Substitutions in a minibinder against a Nostocales response regulator

The starting design was a 63-residue minibinder that laid an N-terminal loop and two helices against a response regulator from Nostocales, or possibly one domain of that protein. Every structure here came from a model, and the effects on binding were predicted from those structures, never measured.

Target sequence: MKKQNLERPRILIADDEENYRNLLTLILDNQGWKVSQASNGKEAIEKVLSLQPDLLILDYRMPGLTGAQVYRYLQLNGINLPVVLVSSEFELQKLASSLGIVHFLNKPFDIQDLLTMIQSAYDNFLIKQ

Starting binder sequence: MKKKKKLNKSKLRKFYYNILKKADKVFEEYKKVKKSGKDKKKEKFLKNQYEQYKKQLKYLEEQ

A model of the two together, with the target as the first chain:
């Protein structure tokens, strides 16, 4: 009975840069997402557990836990959701590959590329279910 | 989802200005690296960053 989703899909933005979170929140809310924010890795884990978002935008560099540590925690605890990894790291592809993350973007990115990747990650996850 | 809200122009202007400042800084660094000619990988990286900021600015202008 939970296979039909009549509610707005939920997205969590985990990033320590407030202006960035607020910009993405404005854009994604306009695109039909119910948006929540986390400013650090611990808060990201807490909100994934409590809100059960349909997609996570995960920054690699956050105070406390890094995005890699957050992602590994989720995997070790059997929590599966689509993740888009974002970072200003020069070799993001190597980082994403080491984590098994296939959806990633270097900051700064074209907002249209983010929107396309979010939709792709979300749609691919729905197919697997 | 067919419901689109018109974005708040005051907030858009604030984001636009912040991105413009970031783009200007990246462009100045790009010019330095290009002038020295010593690091082609960094030159390409900075040029790409500048181009991505320009795309963000264009996106906001179209909202």

The binder's loop lay against the target's Leu26 and Asn30. From its first helix, Phe15 rested on the target's Asn22, Leu23 and Leu26, and Lys22 formed a salt bridge with the target's Glu17. Its second helix ran from the target's Phe90, along Pro108 to Gln112, and over to Ile27. In what follows, substituted residues always belong to the binder, and the partners they touch belong to the target.

The first variant combined L7I and F45R. Leu7 had rested against Leu26 and Asn30, and Phe45 against Phe90. The predicted verdict was an improved binder, and this became the working design. Ile7 kept both partners, while Arg45 only grazed Phe90. Isoleucine may have fitted the surface more snugly, but the contacts offered no clear explanation.

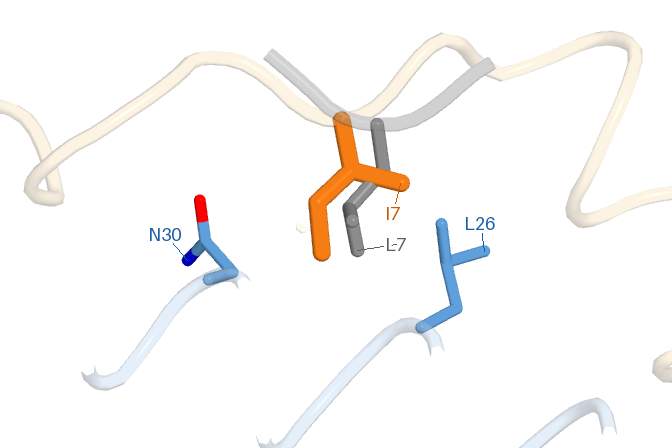
L7I beside the target's Leu26 and Asn30, with the old side chain in gray, the new one in orange and target residues in blue. Here and below, any dashes link polar atoms that lie close in one sampled model; the description keeps to bonds found in a majority of the models.

Next came K5N, F15N and Q52N. Lys5 had a backbone hydrogen bond to Asn30, Phe15 covered Asn19, Asn22, Leu23 and Leu26, and Gln52 lay on Pro108 and Phe109 while hydrogen bonding to the Asp110 backbone. What happened to predicted binding was that it fell sharply. The model could not place the binder reliably. Short, polar asparagine probably lacked both phenylalanine's nonpolar surface and glutamine's reach.

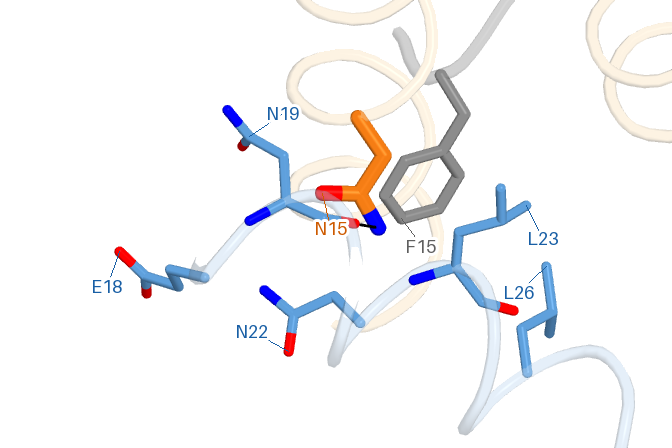
F15N with the target's Glu18, Asn19, Asn22, Leu23 and Leu26.

K6T and I19F changed residues that had only brushed Asn30 and Leu23, respectively. Where these were made, the computed affinity slipped. Thr6 stayed peripheral and Phe19 settled against Tyr20 and Leu23, but the binder's Gln52 lost contact with Phe109. The larger ring may have nudged the second helix out of place.

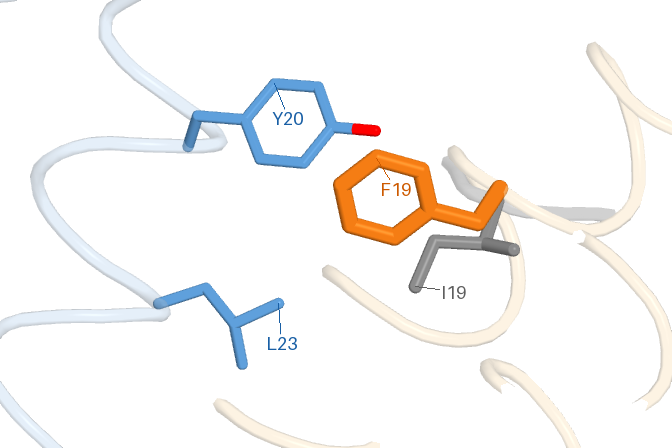
I19F with the target's Tyr20 and Leu23.

K55F and Y59W altered the second helix, where Lys55 had leaned on Asp110 and Tyr59 on Ile27, Ile111 and Leu115. With the working design as the baseline, they lowered predicted affinity. Phe55 spread over Pro108, Phe109 and Asp110, and Trp59 no longer reached Leu115. The binder shifted, and its Lys22 salt bridge and Gln52 hydrogen bond both broke. Those polar interactions may have been worth more than the added aromatic surface.

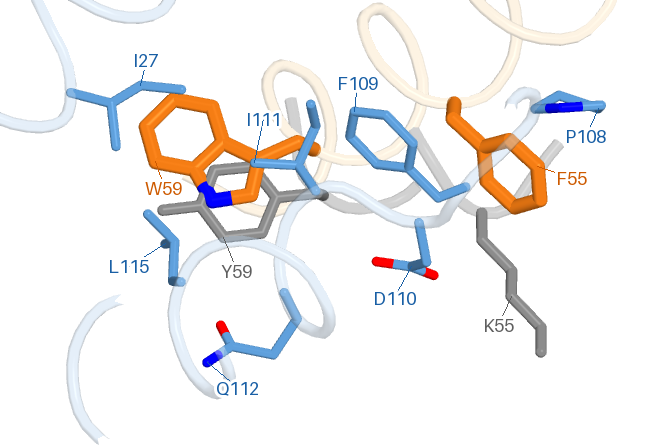
Y59W and K55F with the target's Ile27, Pro108 to Gln112, and Leu115.

I19V and Y53F each trimmed a side chain, one skimming Leu23 and the other resting on Pro108. The computed call was greatly weakened binding. Val19 had no consistent partner, and Phe53 still lay on Pro108. Such modest changes in contact did not account for so large a drop.

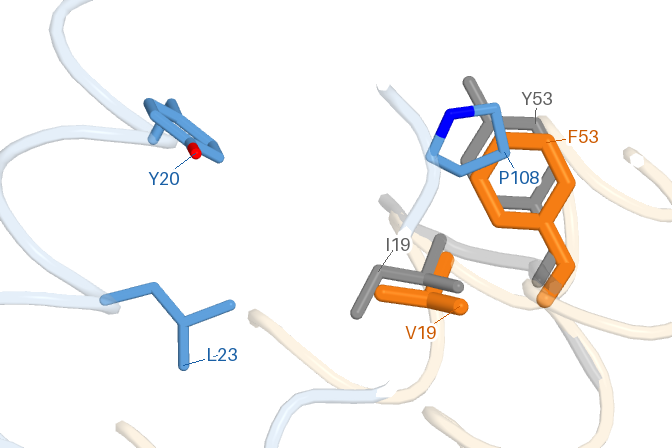
Y53F and I19V with the target's Tyr20, Leu23 and Pro108.

Another variant brought together K2L, K5R and Y59W. Lys2 had no regular partner, Lys5 had its backbone bond to Asn30, and Tyr59 touched Ile27, Ile111 and Leu115. Under this variant, interaction with the target was predicted to be favoured, and all three substitutions were carried forward. Leu2 nestled against Pro9, Gln31, Gly32 and Trp33. Arg5 formed a salt bridge with Asp29 and backbone hydrogen bonding with Asn30, despite lying against the similarly charged Arg8. Trp59 kept tyrosine's partners and the binder's Leu60 reached Ile111, although its Lys22 lost the salt bridge. A better anchored loop seemed the likeliest explanation, since Y59W had also appeared in a weaker variant.

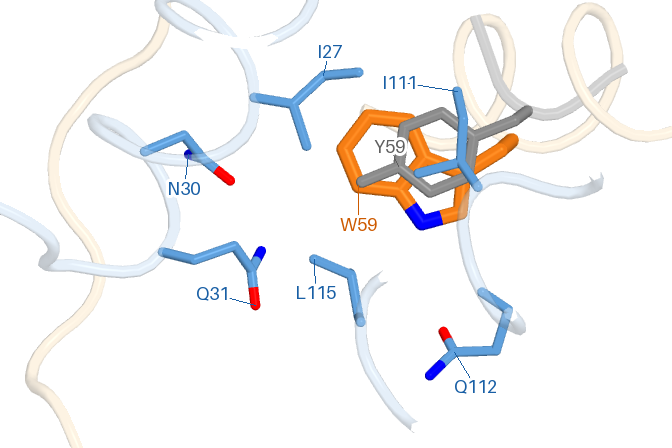
Y59W with the target's Ile27, Asn30, Gln31, Ile111, Gln112 and Leu115.

L2R and I7L then changed the leucine on the patch around Pro9 and Trp33 and the isoleucine on Leu26 and Asn30. The predicted verdict was a badly impaired binder. Leu7 kept the same partners, but Arg2 left the patch and merely skimmed Gln119, and the binder's Leu60 lost Ile111. A charged group was probably ill suited to that largely nonpolar patch, although the return to Leu7 could also have contributed.

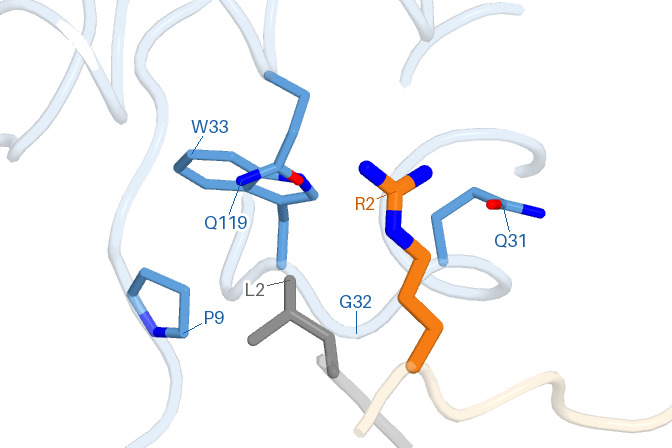
L2R with the target's Pro9, Gln31, Gly32, Trp33 and Gln119.

K3L, F15V and Q49M followed. Lys3 had grazed Asn30 through Gly32, Phe15 sat on Asn22, Leu23 and Leu26, and Gln49 on Pro108. What happened to predicted binding was that it stayed about level, and the working design was retained. Each new residue kept its predecessor's partners. The binder's Asn18 gained a hydrogen bond to Asn19 and its Ile19 settled on Leu23, while its Lys11, Trp59 and Leu60 lost contacts. These changes may have balanced out, with a smaller nonpolar residue apparently sufficient at position 15.

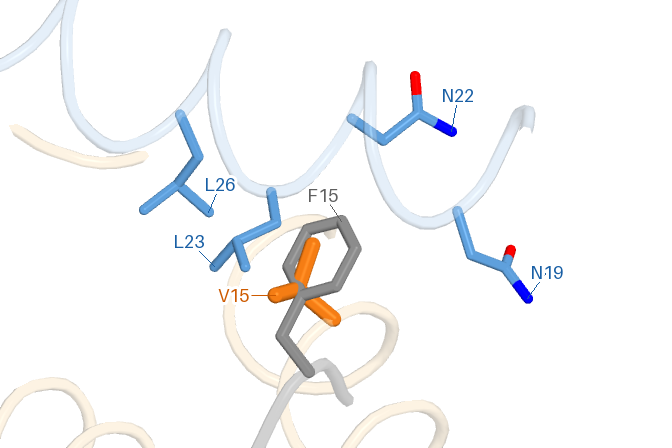
F15V with the target's Asn19, Asn22, Leu23 and Leu26.

R5Q and L60Y replaced the arginine linked to Asp29 and Asn30 and the leucine touching Ile111. Where these were made, the modelled affinity dropped steeply. No dependable binding arrangement emerged. Neutral glutamine could not supply a salt bridge, and tyrosine may have crowded the end of the helix.

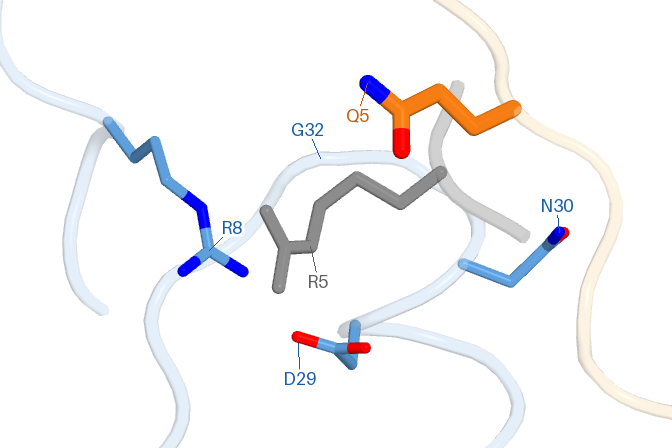
R5Q, laid onto the earlier design's pose, with the target's Arg8, Asp29, Asn30 and Gly32.

L12V and N18L lay in the first helix, where Leu12 had rested on Leu26 and Asn18 had no lasting partner. Against the working design, they raised predicted affinity, and both were adopted. Val12 only brushed Leu26, and Leu18 only brushed Asn19. The binder's Trp59 also lost Leu115, and its Leu60 lost Ile111, so the contacts did not explain the gain. Leucine favours a helix more than asparagine does, which may have helped.

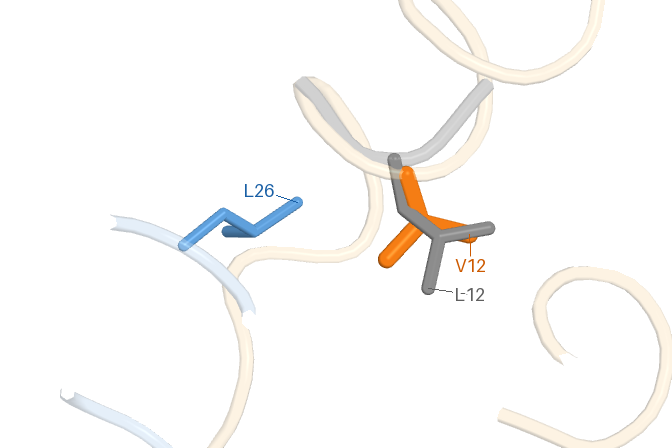
L12V with the target's Leu26.

K4E and Q49L changed a lysine at the edge of Asn30 and Gln31 and the glutamine on Pro108. The computed call was weakened binding. Both new residues kept those partners, but the binder's Gln52 came away from Phe109. That loss may have mattered, as might a negative charge on the loop that bound the acidic Asp29.

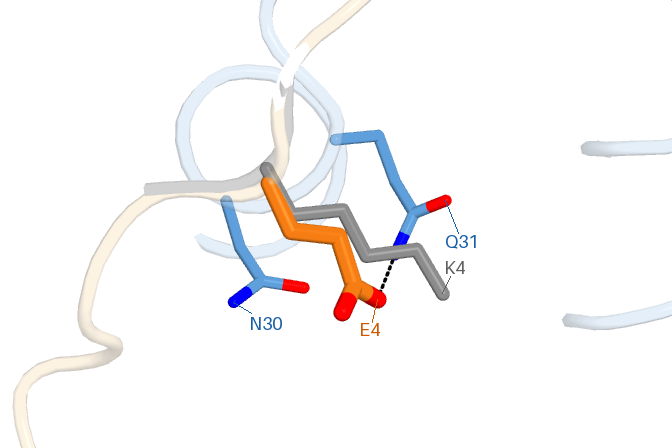
K4E with the target's Asn30 and Gln31.

R5W and V12F put aromatic rings in place of the arginine paired with Asp29 and the valine grazing Leu26. Under this variant, interaction was predicted to be disfavoured. Phe12 reached Leu23, Leu26 and Ile27, the binder's Lys11 hydrogen bonded to Asn30, and its Trp59 and Leu60 regained their lost partners. However, Trp5 found no stable contact, and the binder's Leu2 left its patch. Losing both loop anchors apparently outweighed the extra helix packing.

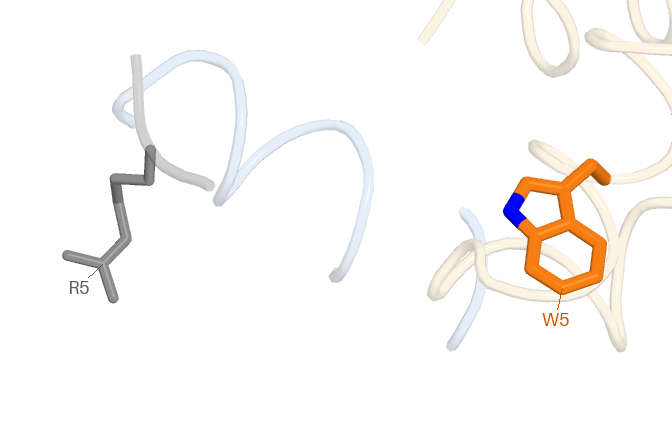
R5W, with the old binder laid onto the new pose and no target residue close enough to draw.

R5Y came paired with Q56I. Arg5 had held Asp29 and Asn30, while Gln56 had hydrogen bonded to the Phe109 backbone and touched Ile111. The predicted verdict was a severely impaired binder. Tyr5 moved onto Gln31 and Gly32, and Ile56 onto Leu23, Ile27 and Ile111. The binder shifted, taking its Ile7 and Lys11 off Leu26. Although its Gln52 took over the bond to Phe109, the original polar links were probably needed to keep it aligned.

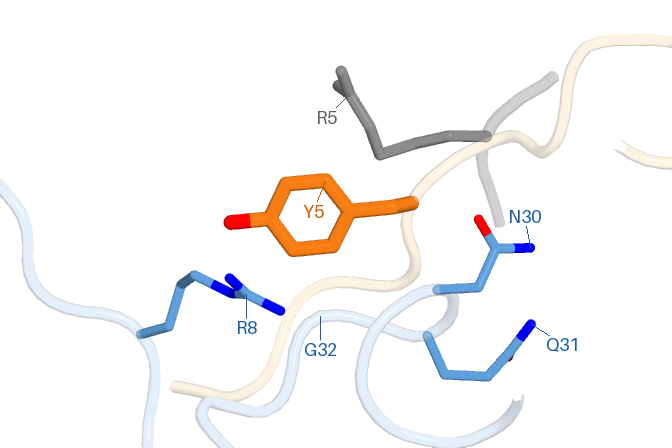
R5Y, with the old binder laid onto the new pose, beside the target's Arg8, Asn30, Gln31 and Gly32.

R5K, I7M and D24K changed the arginine on Arg8, Asp29 and Asn30, the isoleucine on Leu26 and Asn30, and an aspartate with no regular partner. What happened to predicted binding was that it went down. Lys5 preserved the salt bridge and backbone bonds but no longer packed against Arg8 or Asn30. Met7 added Ile27, Lys24 remained unengaged, and the binder's Leu2 lost Gly32. This suggested that arginine's broad, flat tip contributed something beyond charge, though the other substitutions might share responsibility.

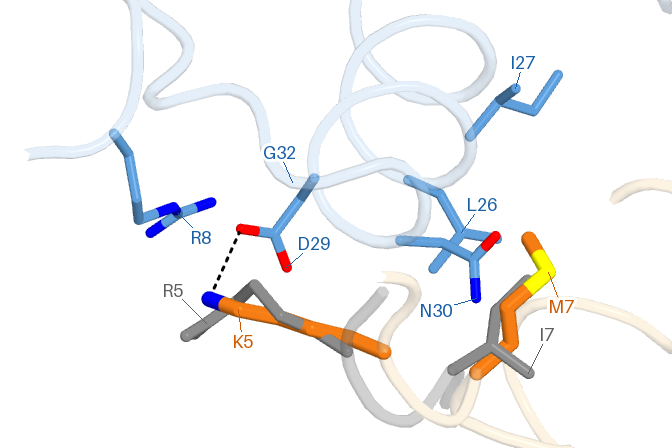
R5K and I7M with the target's Arg8, Leu26, Ile27, Asp29, Asn30 and Gly32.

R5W, R45W and Y53V altered the contacts with Asp29 and Asn30, with Phe90, and with Pro108, respectively. Where these were made, the computed affinity plunged. The model settled on no reliable placement. Removing the loop's salt bridge while reshaping two contacts on the second helix probably left too little to locate the binder.

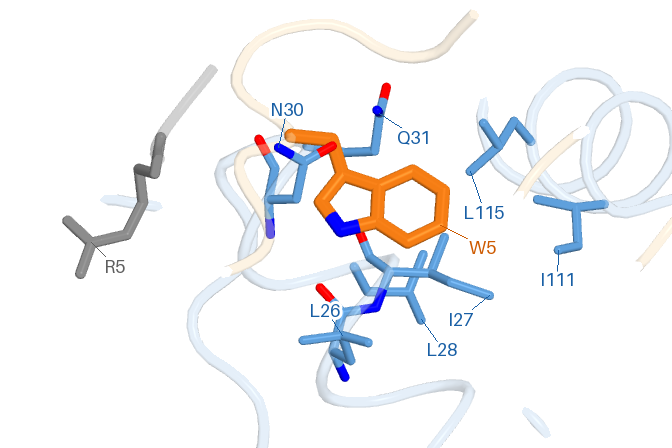
R5W, laid onto the earlier design's pose, with the target's Leu26, Ile27, Leu28, Asn30, Gln31, Ile111 and Leu115.

M1Q and S36A changed two residues without persistent target contacts. They kept predicted affinity near baseline, and the working design stood. Neither new residue engaged the target, which probably explained the indifference.

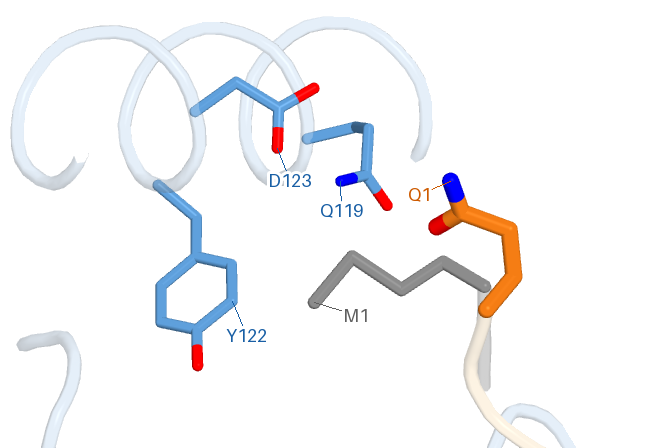
M1Q with the target's Gln119, Tyr122 and Asp123.

L2Q, K3W and Q56F came together. Leu2 had occupied Pro9, Gly32 and Trp33, Lys3 had skimmed Gln31 and Gly32, and Gln56 had bonded to Phe109 and touched Ile111. The computed call was much weaker binding. Gln2 disengaged, Trp3 lay along the target's Asn5 through Pro9 and Gly32, and Phe56 met Tyr20, Leu23, Leu24, Ile27 and Ile111. The binder shifted, losing the hydrogen bonds from its positions 52 and 56. Extensive new packing apparently could not replace the specific anchors.

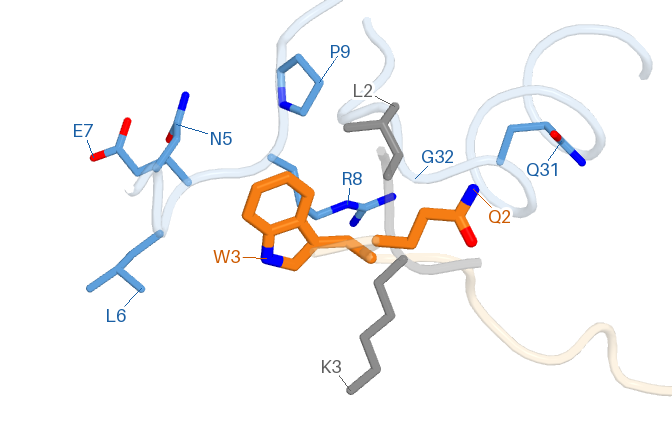
K3W and L2Q with the target's Asn5 through Pro9, Gln31 and Gly32.

R5T, N8L and Q56V replaced the arginine on Asp29 and Asn30, an asparagine brushing Leu26, and the glutamine on Phe109 and Ile111. Under this variant, interaction was predicted to be strongly disfavoured. The binder took up a different position, with Thr5 and Leu8 unengaged and Val56 against Leu23, Ile27 and Ile111. Losing polar anchors on both sides of the interface was again the likely cause.

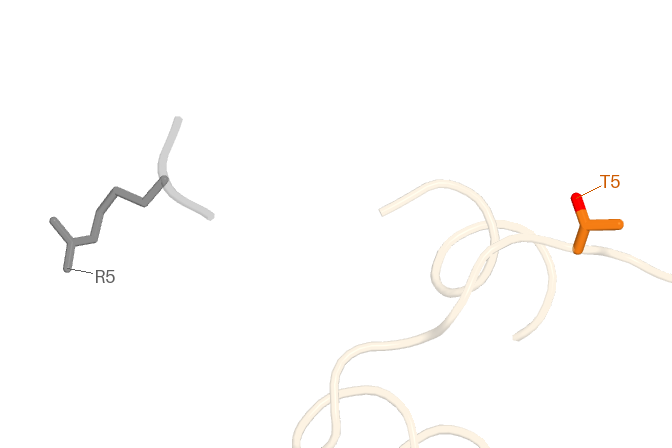
R5T, with the old binder laid onto the new pose and no target residue close enough to draw.

The best design overall therefore carried K2L, K5R, L7I, L12V, N18L, F45R and Y59W. Its interface was confidently modelled, and it was predicted to bind far better than the starting design.

Final binder sequence: MLKKRKINKSKVRKFYYLILKKADKVFEEYKKVKKSGKDKKKEKRLKNQYEQYKKQLKWLEEQ

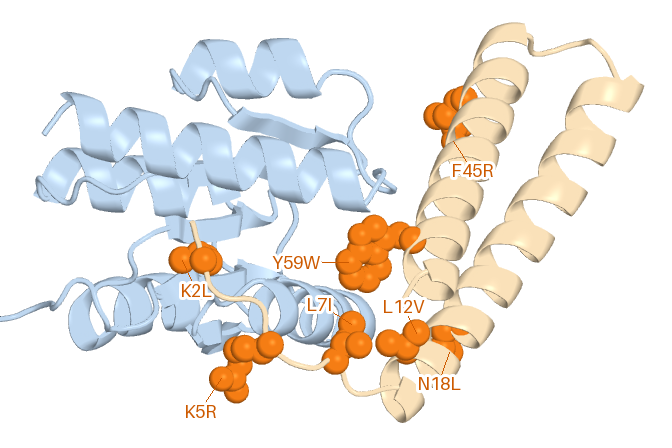
The final complex, with the target in pale blue, the binder in pale orange and side chains that differ from the start as orange spheres.

Because substitutions always came in groups, the preferences at individual positions remained inferences. In the binder's loop, the predictions favoured a nonpolar Leu2 on the target's Pro9 and Trp33, Arg5 pairing with Asp29 and bonding through its backbone to Asn30, and Ile7 on Leu26 and Asn30. In the first helix, they favoured a nonpolar residue at position 15, either phenylalanine or valine, over the target's Leu23 and Leu26. In the second, they favoured Gln52 and Gln56 hydrogen bonding to the target's Asp110 and Phe109 backbones, Tyr53 on Pro108, and an aromatic residue at position 59 over Ile27 and Ile111.

The predictions argued against a polar or charged residue at binder position 2, against replacing Arg5, and against trading Gln56 for a hydrophobic side chain. Added bulk often made new contacts while displacing established ones, so the models favoured nonpolar packing that left the salt bridge to the target's Asp29 and the hydrogen bonds to its backbone in place.